A single tryptophan stands out in the binding site of this target, a MarR family winged helix-turn-helix transcriptional regulator from an unclassified Planococcus. It belongs to a mostly helical surface that mixes leucines and aromatic rings with charged side chains.

Target sequence: MENITVKTKLDQFFEKSQSLERIYEEYALSKGLTYMSFTVLGIIYDNPESCTQKLIVDRSLYTKQSVNLIIKSFWQDGYVELKEDPADRRNKKIYFTGKGRIYADEVIGKLQNVEKQAMEQLSDDQWEQLLQMVDVFEKKFLSGMADLLSSNA

The starting design is a 70-residue minibinder with an N-terminal loop and three helices: FLFFYQYRVAMKKIDDYEKDPSPDGEKDLKELIKKLLKLYRDYSKSDDPASKLIAFFILMLIVYAAYVLS

Folding the sequences together gives this model.
């Protein structure tokens, strides 16, 4: 009975997330991007002076091989340049070209403005209240998961 | 908001295991949980409200994956 209630709440939560995910996918397709290439573009955009292949892989759910193919495609299209990291040749630094920055401003920058405007519909107090409720759940769940993972080791 | 771009990958793995459990699927789902925990820690480091919400969405995916494994 309690498990049925938990599943119902999880289903309700993810129904909302599903509608948001569909909007992001539709936007990416409208710009001629796959969902994966859209994700990679966004990571580079958010880390303009510090982006590497390792960072992209660490910040995503995609394989190193898939990420490498996307980076190569952006390089071939003239959007990015690659520079070796003197400390680690495997971990090349990724920079936008001028063409790439203009493209990324149009695709990711405009999206981020829409996200900002949506966030501004909530007051600072409403944001704080939301984050406090999130914190209550996080603290209890994380302690419970730590206990569970230790018992399975 | 980077996490929403990747939501589909996580949900597909969880849904596939729920519909057709297997030892290989269980291994894949445990690897997903490890990756999601790493992402959660990265987003939780920021005091930015958007990063905190992204961290919460990642945590809810972990909860869903753990529920399906049980």
């Amino acid at each position: 009975m309690e498990n049925i209630t938990v599943k119902t709440k999880l289903d309700q939560f993810f129904e909302k997330s599903q509608s948001l995910e569909r909007i992001y996918e539709e936007y990416a397709l409208s710009k001629g991007l796959t969902y994966m290439s859209f994700t990679v573009l966004g990571i580079i955009y958010d880390n303009p002076e510090s982006c590497t292949q390792k960072l992209i892989v660490d910040r995503s759910l995609y394989t190193k091989q898939s990420v490498n193919l996307i980076i190569k495609s952006f390089w071939q299209d003239g959007y990015v340049e690659l520079k070796e990291d003197p400390a680690d040749r495997r971990n090349k630094k990724i920079y936008f070209t001028g063409k790439g920055r203009i493209y990324a401003d149009e695709v990711i920058g405009k999206l981020q403005n829409v996200e900002k405007q949506a966030m501004e519909q909530l007051s600072d107090d409403q944001w704080e209240q939301l984050l406090q409720m999130v914190d209550v759940f996080e603290k209890k769940f994380l302690s419970g998961m730590a206990d569970l993972l230790s018992s399975n080791a | 908001f980077l996490f929403f771009y990747q939501y589909r990958v996580a949900m597909k793995k969880i849904d596939d295991y729920e519909k057709d459990p297997s030892p290989d699927g269980e291994k894949d789902l445990k690897e997903l949980i490890k990756k999601l925990l790493k992402l959660y820690r990265d987003y939780s480091k920021s005091d930015d409200p958007a990063s905190k919400l992204i961290a919460f969405f990642i945590l809810m995916l972990i909860v869903y994956a753990a529920y399906v494994l049980s």

Every structure and every effect on binding described here comes from computation, with nothing measured in an experiment. Each trial is compared with the parent, the best design so far, and all changes are to the binder.

## Trial 1

Problem: What does F1H+R8K do at the N-terminus and in helix 1?

Solution: It ranks about level with the parent. H1 rests against target Q112, whereas F1 touches target E115 and M119 and makes a backbone hydrogen bond to E115. K8 conserves the positive charge and the salt bridge to target E25.

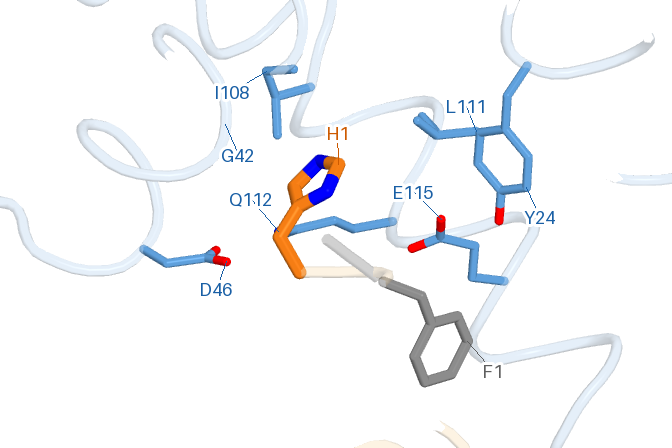
F1H, with the old side chain in gray, the new in orange, and target residues including Q112 and E115 in blue. Each close-up shows one of several predicted models, with close polar atoms joined by dashes; only those that persist from model to model count as bonds in the text.

## Trial 2

Problem: How does Q6L, in helix 1, fare?

Solution: The score hardly moves. Leucine still touches target L61 but lacks the amide that hydrogen-bonds to the backbone of target R59 and L61. Those bonds may be dispensable, or offset by gains such as a bond from binder Y64 to target K7.

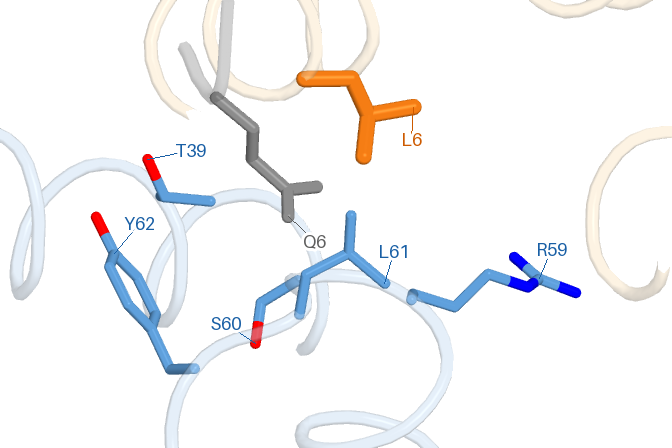
Q6L beside target T39, R59, S60 and L61.

## Trial 3

Problem: What follows from K38T in helix 2?

Solution: It is computed to be neutral. The short, uncharged threonine gives up the salt bridge to target D58, suggesting that this ion pair contributes little.

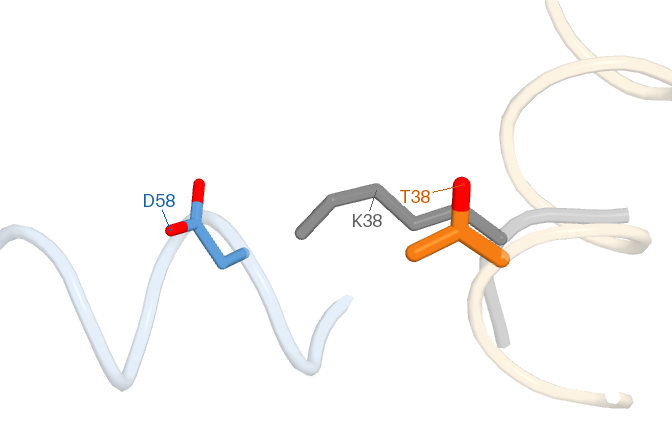
K38T with target D58.

## Trial 4

Problem: Where does Y7S+L59F, in helices 1 and 3, rank?

Solution: It roughly ties with the parent. S7 trades tyrosine's contacts with target F14, Q18 and E21 for a hydrogen bond to E21. F59 retains target F137, E138 and F141 and also reaches L142. A loss at one position could be masking a gain at the other.

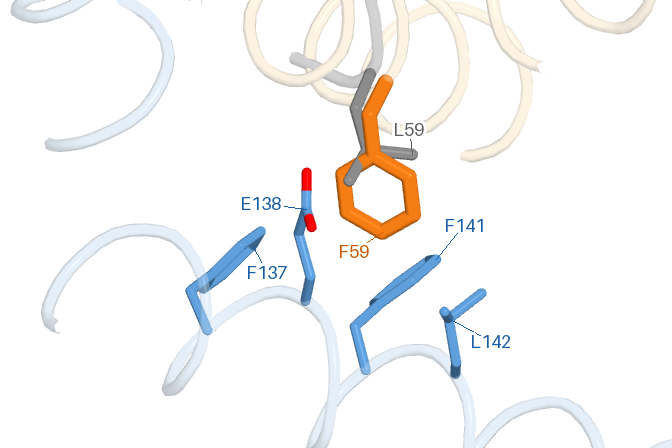
L59F among target F137, E138, F141 and L142.

## Trial 5

Problem: What does a smaller side chain, L59V, do?

Solution: Predicted binding is essentially unchanged. Valine meets target F137, E138 and F141 just as leucine does, so this largely aromatic patch seems undemanding about size.

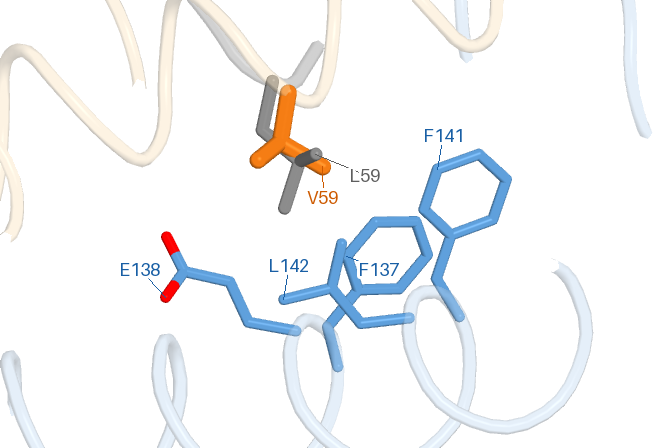
L59V with target F137, E138, F141 and L142.

## Trial 6

Problem: How does F1H+L59I compare?

Solution: It scores about the same as the parent. H1 only grazes target D46, Q112 and E115, while I59 keeps leucine's partners and adds target L142. Position 59 again appears to accept another hydrophobic shape.

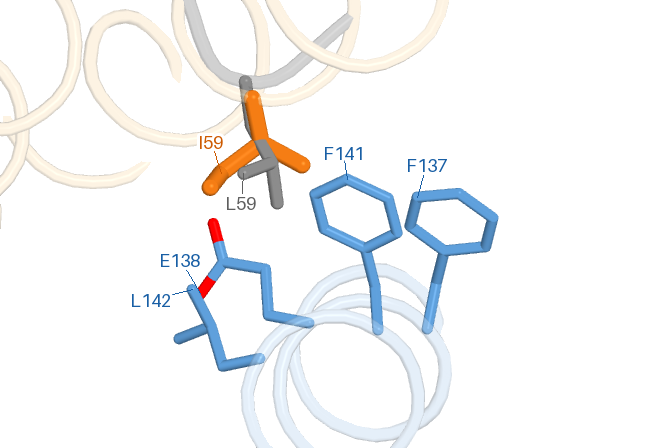
L59I next to target F137, E138, F141 and L142.

## Trial 7

Problem: What happens with Y5V+L59F, in the N-terminal loop and helix 3?

Solution: The pair ranks lower. The binder cannot be placed reliably, so its new contacts are unknown. In the parent, Y5 nestles among target Y24, Y35, F38, T39 and L111. Since L59F is tolerated in trial 4, replacing this ring with a small valine is the likelier cause, though that change is not tested alone.

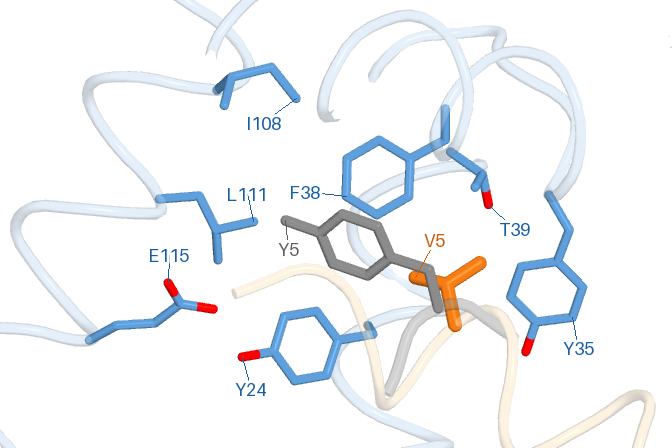
Y5V with target Y24, Y35, F38, T39 and L111.

## Trial 8

Problem: What is the effect of F4Y+L53F, also in that loop and helix 3?

Solution: The ranking barely shifts. Y4 packs against target T39 instead of L20 and Y24. F53 stays on target W127 and L130 and exchanges L131 for M119, plausibly trading one nonpolar contact for an equivalent.

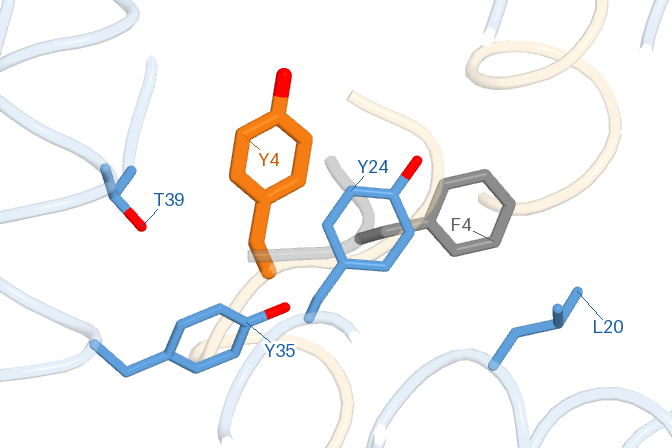
F4Y near target L20, Y24, Y35 and T39.

## Trial 9

Problem: How does the design respond to Y40A in helix 2?

Solution: It scores on a par with the parent. Alanine loses both the hydrogen bond and the packing with target E138, so neither appears essential.

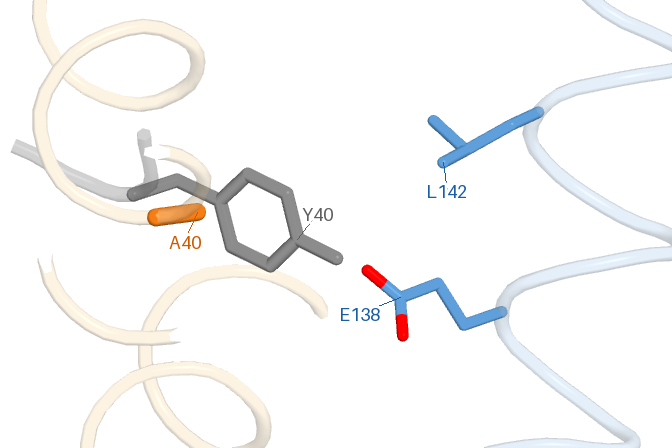
Y40A with target E138 and L142.

## Trial 10

Problem: What comes of R8E+M60F, in helices 1 and 3?

Solution: It is predicted to impair binding, and the modelled placement is too uncertain to give contacts. The parent's R8 lies against target E21 and pairs with E25, both of which would probably repel a glutamate. Binder M60 fits among target F13, F14 and F137, where a rigid ring might clash. Either change could be responsible.

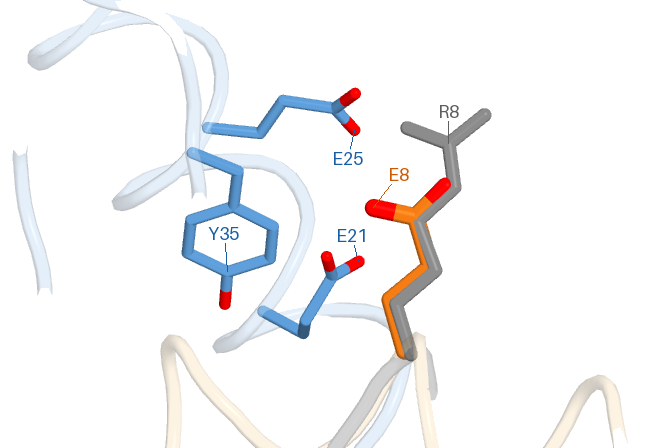
R8E beside target E21, E25 and Y35.

## Trial 11

Problem: What does F1M do at the N-terminus?

Solution: The computed effect is negligible. M1 makes a backbone hydrogen bond to target D46 in place of the contacts with target E115 and M119. As with histidine, the first residue seems free to shift at little cost.

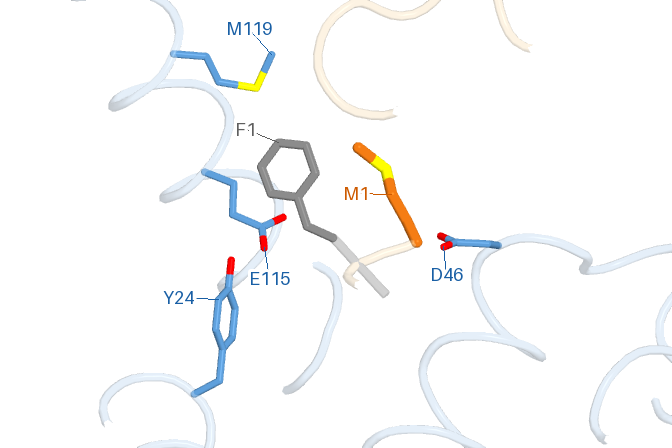
F1M with target Y24, D46, E115 and M119.

## Trial 12

Problem: Where does the loop change F4L rank?

Solution: It is about even with the parent, which is still the starting design. Leucine preserves the packing against target L20 and Y24 without the backbone hydrogen bond to target Y35. An aromatic ring appears unnecessary here.

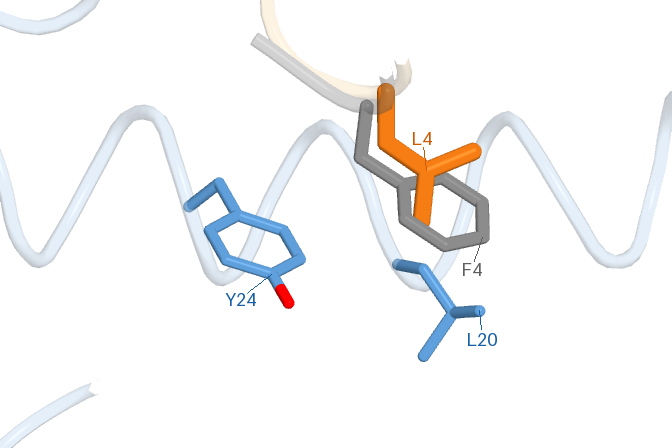
F4L beside target L20 and Y24.

## Trial 13

Problem: What results from F3R+F57E, in the N-terminal loop and helix 3?

Solution: It ranks far higher and becomes the parent. F3 has no stable partner, but R3 lies along target Y24 and forms salt bridges with target D46 and E115. The loop's other contacts shift: binder Y5 leaves target Y35, meets I43 and hydrogen-bonds to D46. E57 touches target F13, as F57 does. A long, positive side chain reaching these acids is an attractive explanation, but the two changes are not separated.

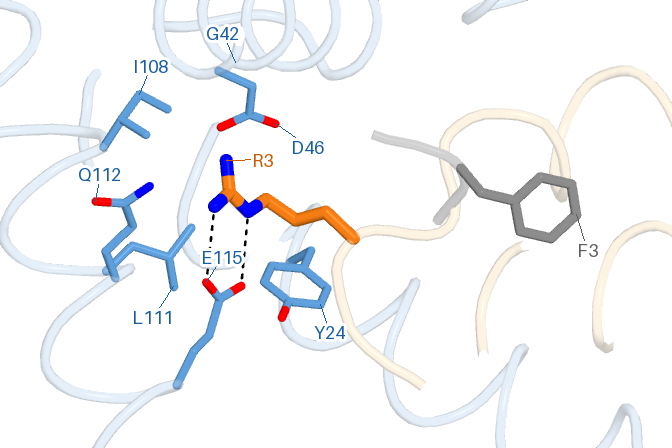
F3R with target Y24, D46, L111 and E115, the old binder superimposed on the new pose.

## Trial 14

Problem: How does I58N, in helix 3, fare?

Solution: It is superior by the score and is carried forward with F3R+F57E. Neither isoleucine nor asparagine holds a steady contact with the target, and binder L39 loses its packing on target D58. The contacts do not explain the gain.

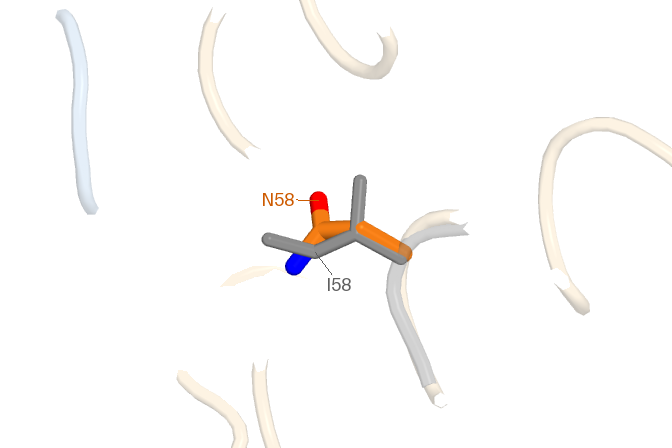
I58N, with no target residue near enough to draw.

## Trial 15

Problem: What does Q6A+Y67I do in helices 1 and 3?

Solution: It scores below the parent. A6 still touches target L61 and bonds to target R59, backbone to backbone. I67 reaches only target V6, whereas tyrosine also covers K7 and L10. Binder R3 also loses its packing on target Y24, F38 and L111. Reduced coverage may account for the decline, but neither change can be singled out.

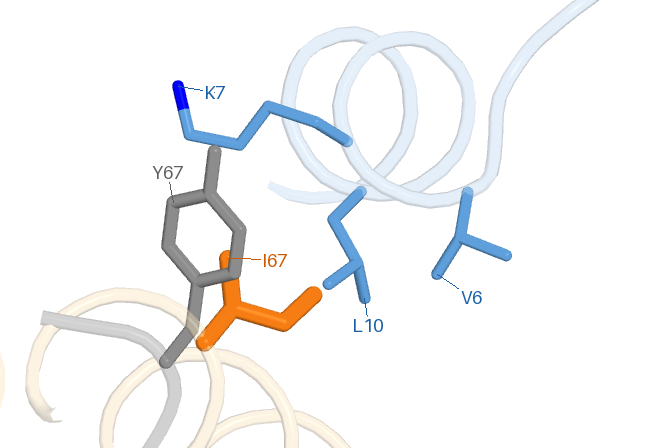
Y67I with target V6, K7 and L10.

## Trial 16

Problem: What is the effect of D48S, in the loop before helix 3?

Solution: It is computed to be unfavorable. Neither residue engages the target steadily. Elsewhere, binder Y64 loses its hydrogen bond to target D11, while binder E57 gains one to target S17. The effect may be indirect, as the contacts offer no clear cause.

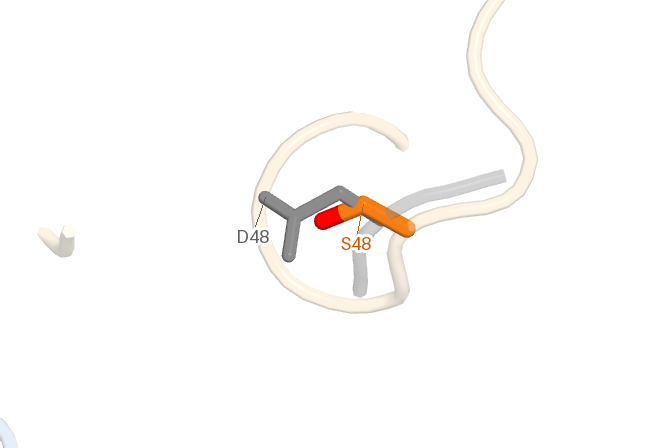
D48S, with no target residue close enough to show.

## Trial 17

Problem: How does L37A+M60L, in helices 2 and 3, compare?

Solution: It ranks far lower. Position 37 has no lasting target contact before or after. L60 keeps target F13, F14 and F137 and adds L10, while binder R3 loses target Y24 and F38, and binder L2 shifts from target M119 to Y24. Alanine might loosen the binder's own fold, or branched leucine might fit less well than flexible methionine; this trial cannot tell which.

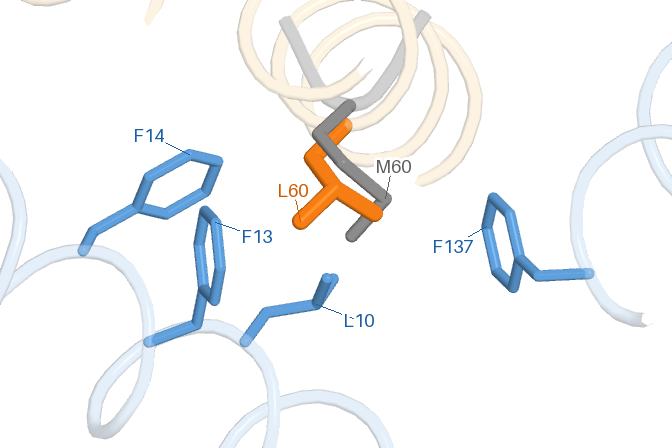
M60L among target L10, F13, F14 and F137.

## What the target wants

The best design carries F3R+F57E+I58N, ranks far higher than the start and has a confidently predicted interface.

Final sequence: FLRFYQYRVAMKKIDDYEKDPSPDGEKDLKELIKKLLKLYRDYSKSDDPASKLIAFENLMLIVYAAYVLS

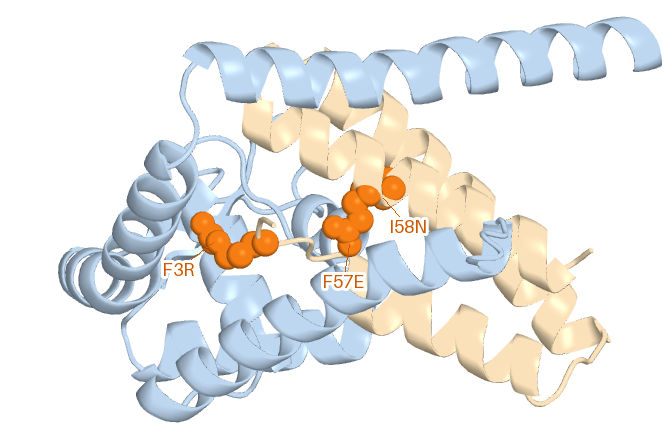
The final complex, with the target pale blue, the binder pale orange and side chains that differ from the start as orange spheres.

The predictions favor positive side chains facing the target's acids: binder R3 at target D46 and E115, and arginine or lysine at position 8 near target E21 and E25. They also favor broad nonpolar coverage by helix 3, where binder L53 meets target W127, binder F56 and M60 meet target F13 and F137, and binder Y64 and Y67 cover target K7 and L10. The top-ranked design also has tyrosine at 5, glutamate at 57 and, away from direct contact, aspartate at 48 and asparagine at 58.

In the starting design, binder positions 1, 4, 6, 38 and 40 tolerate the substitutions tried, and 59 accepts several hydrophobic shapes. The predictions argue against D48S and against the pairs Y5V+L59F, R8E+M60F, Q6A+Y67I and especially L37A+M60L. Although those pairs leave individual blame open, they suggest caution in shrinking the tyrosines at 5 and 67, placing an acid at 8, or disturbing binder L37 and M60.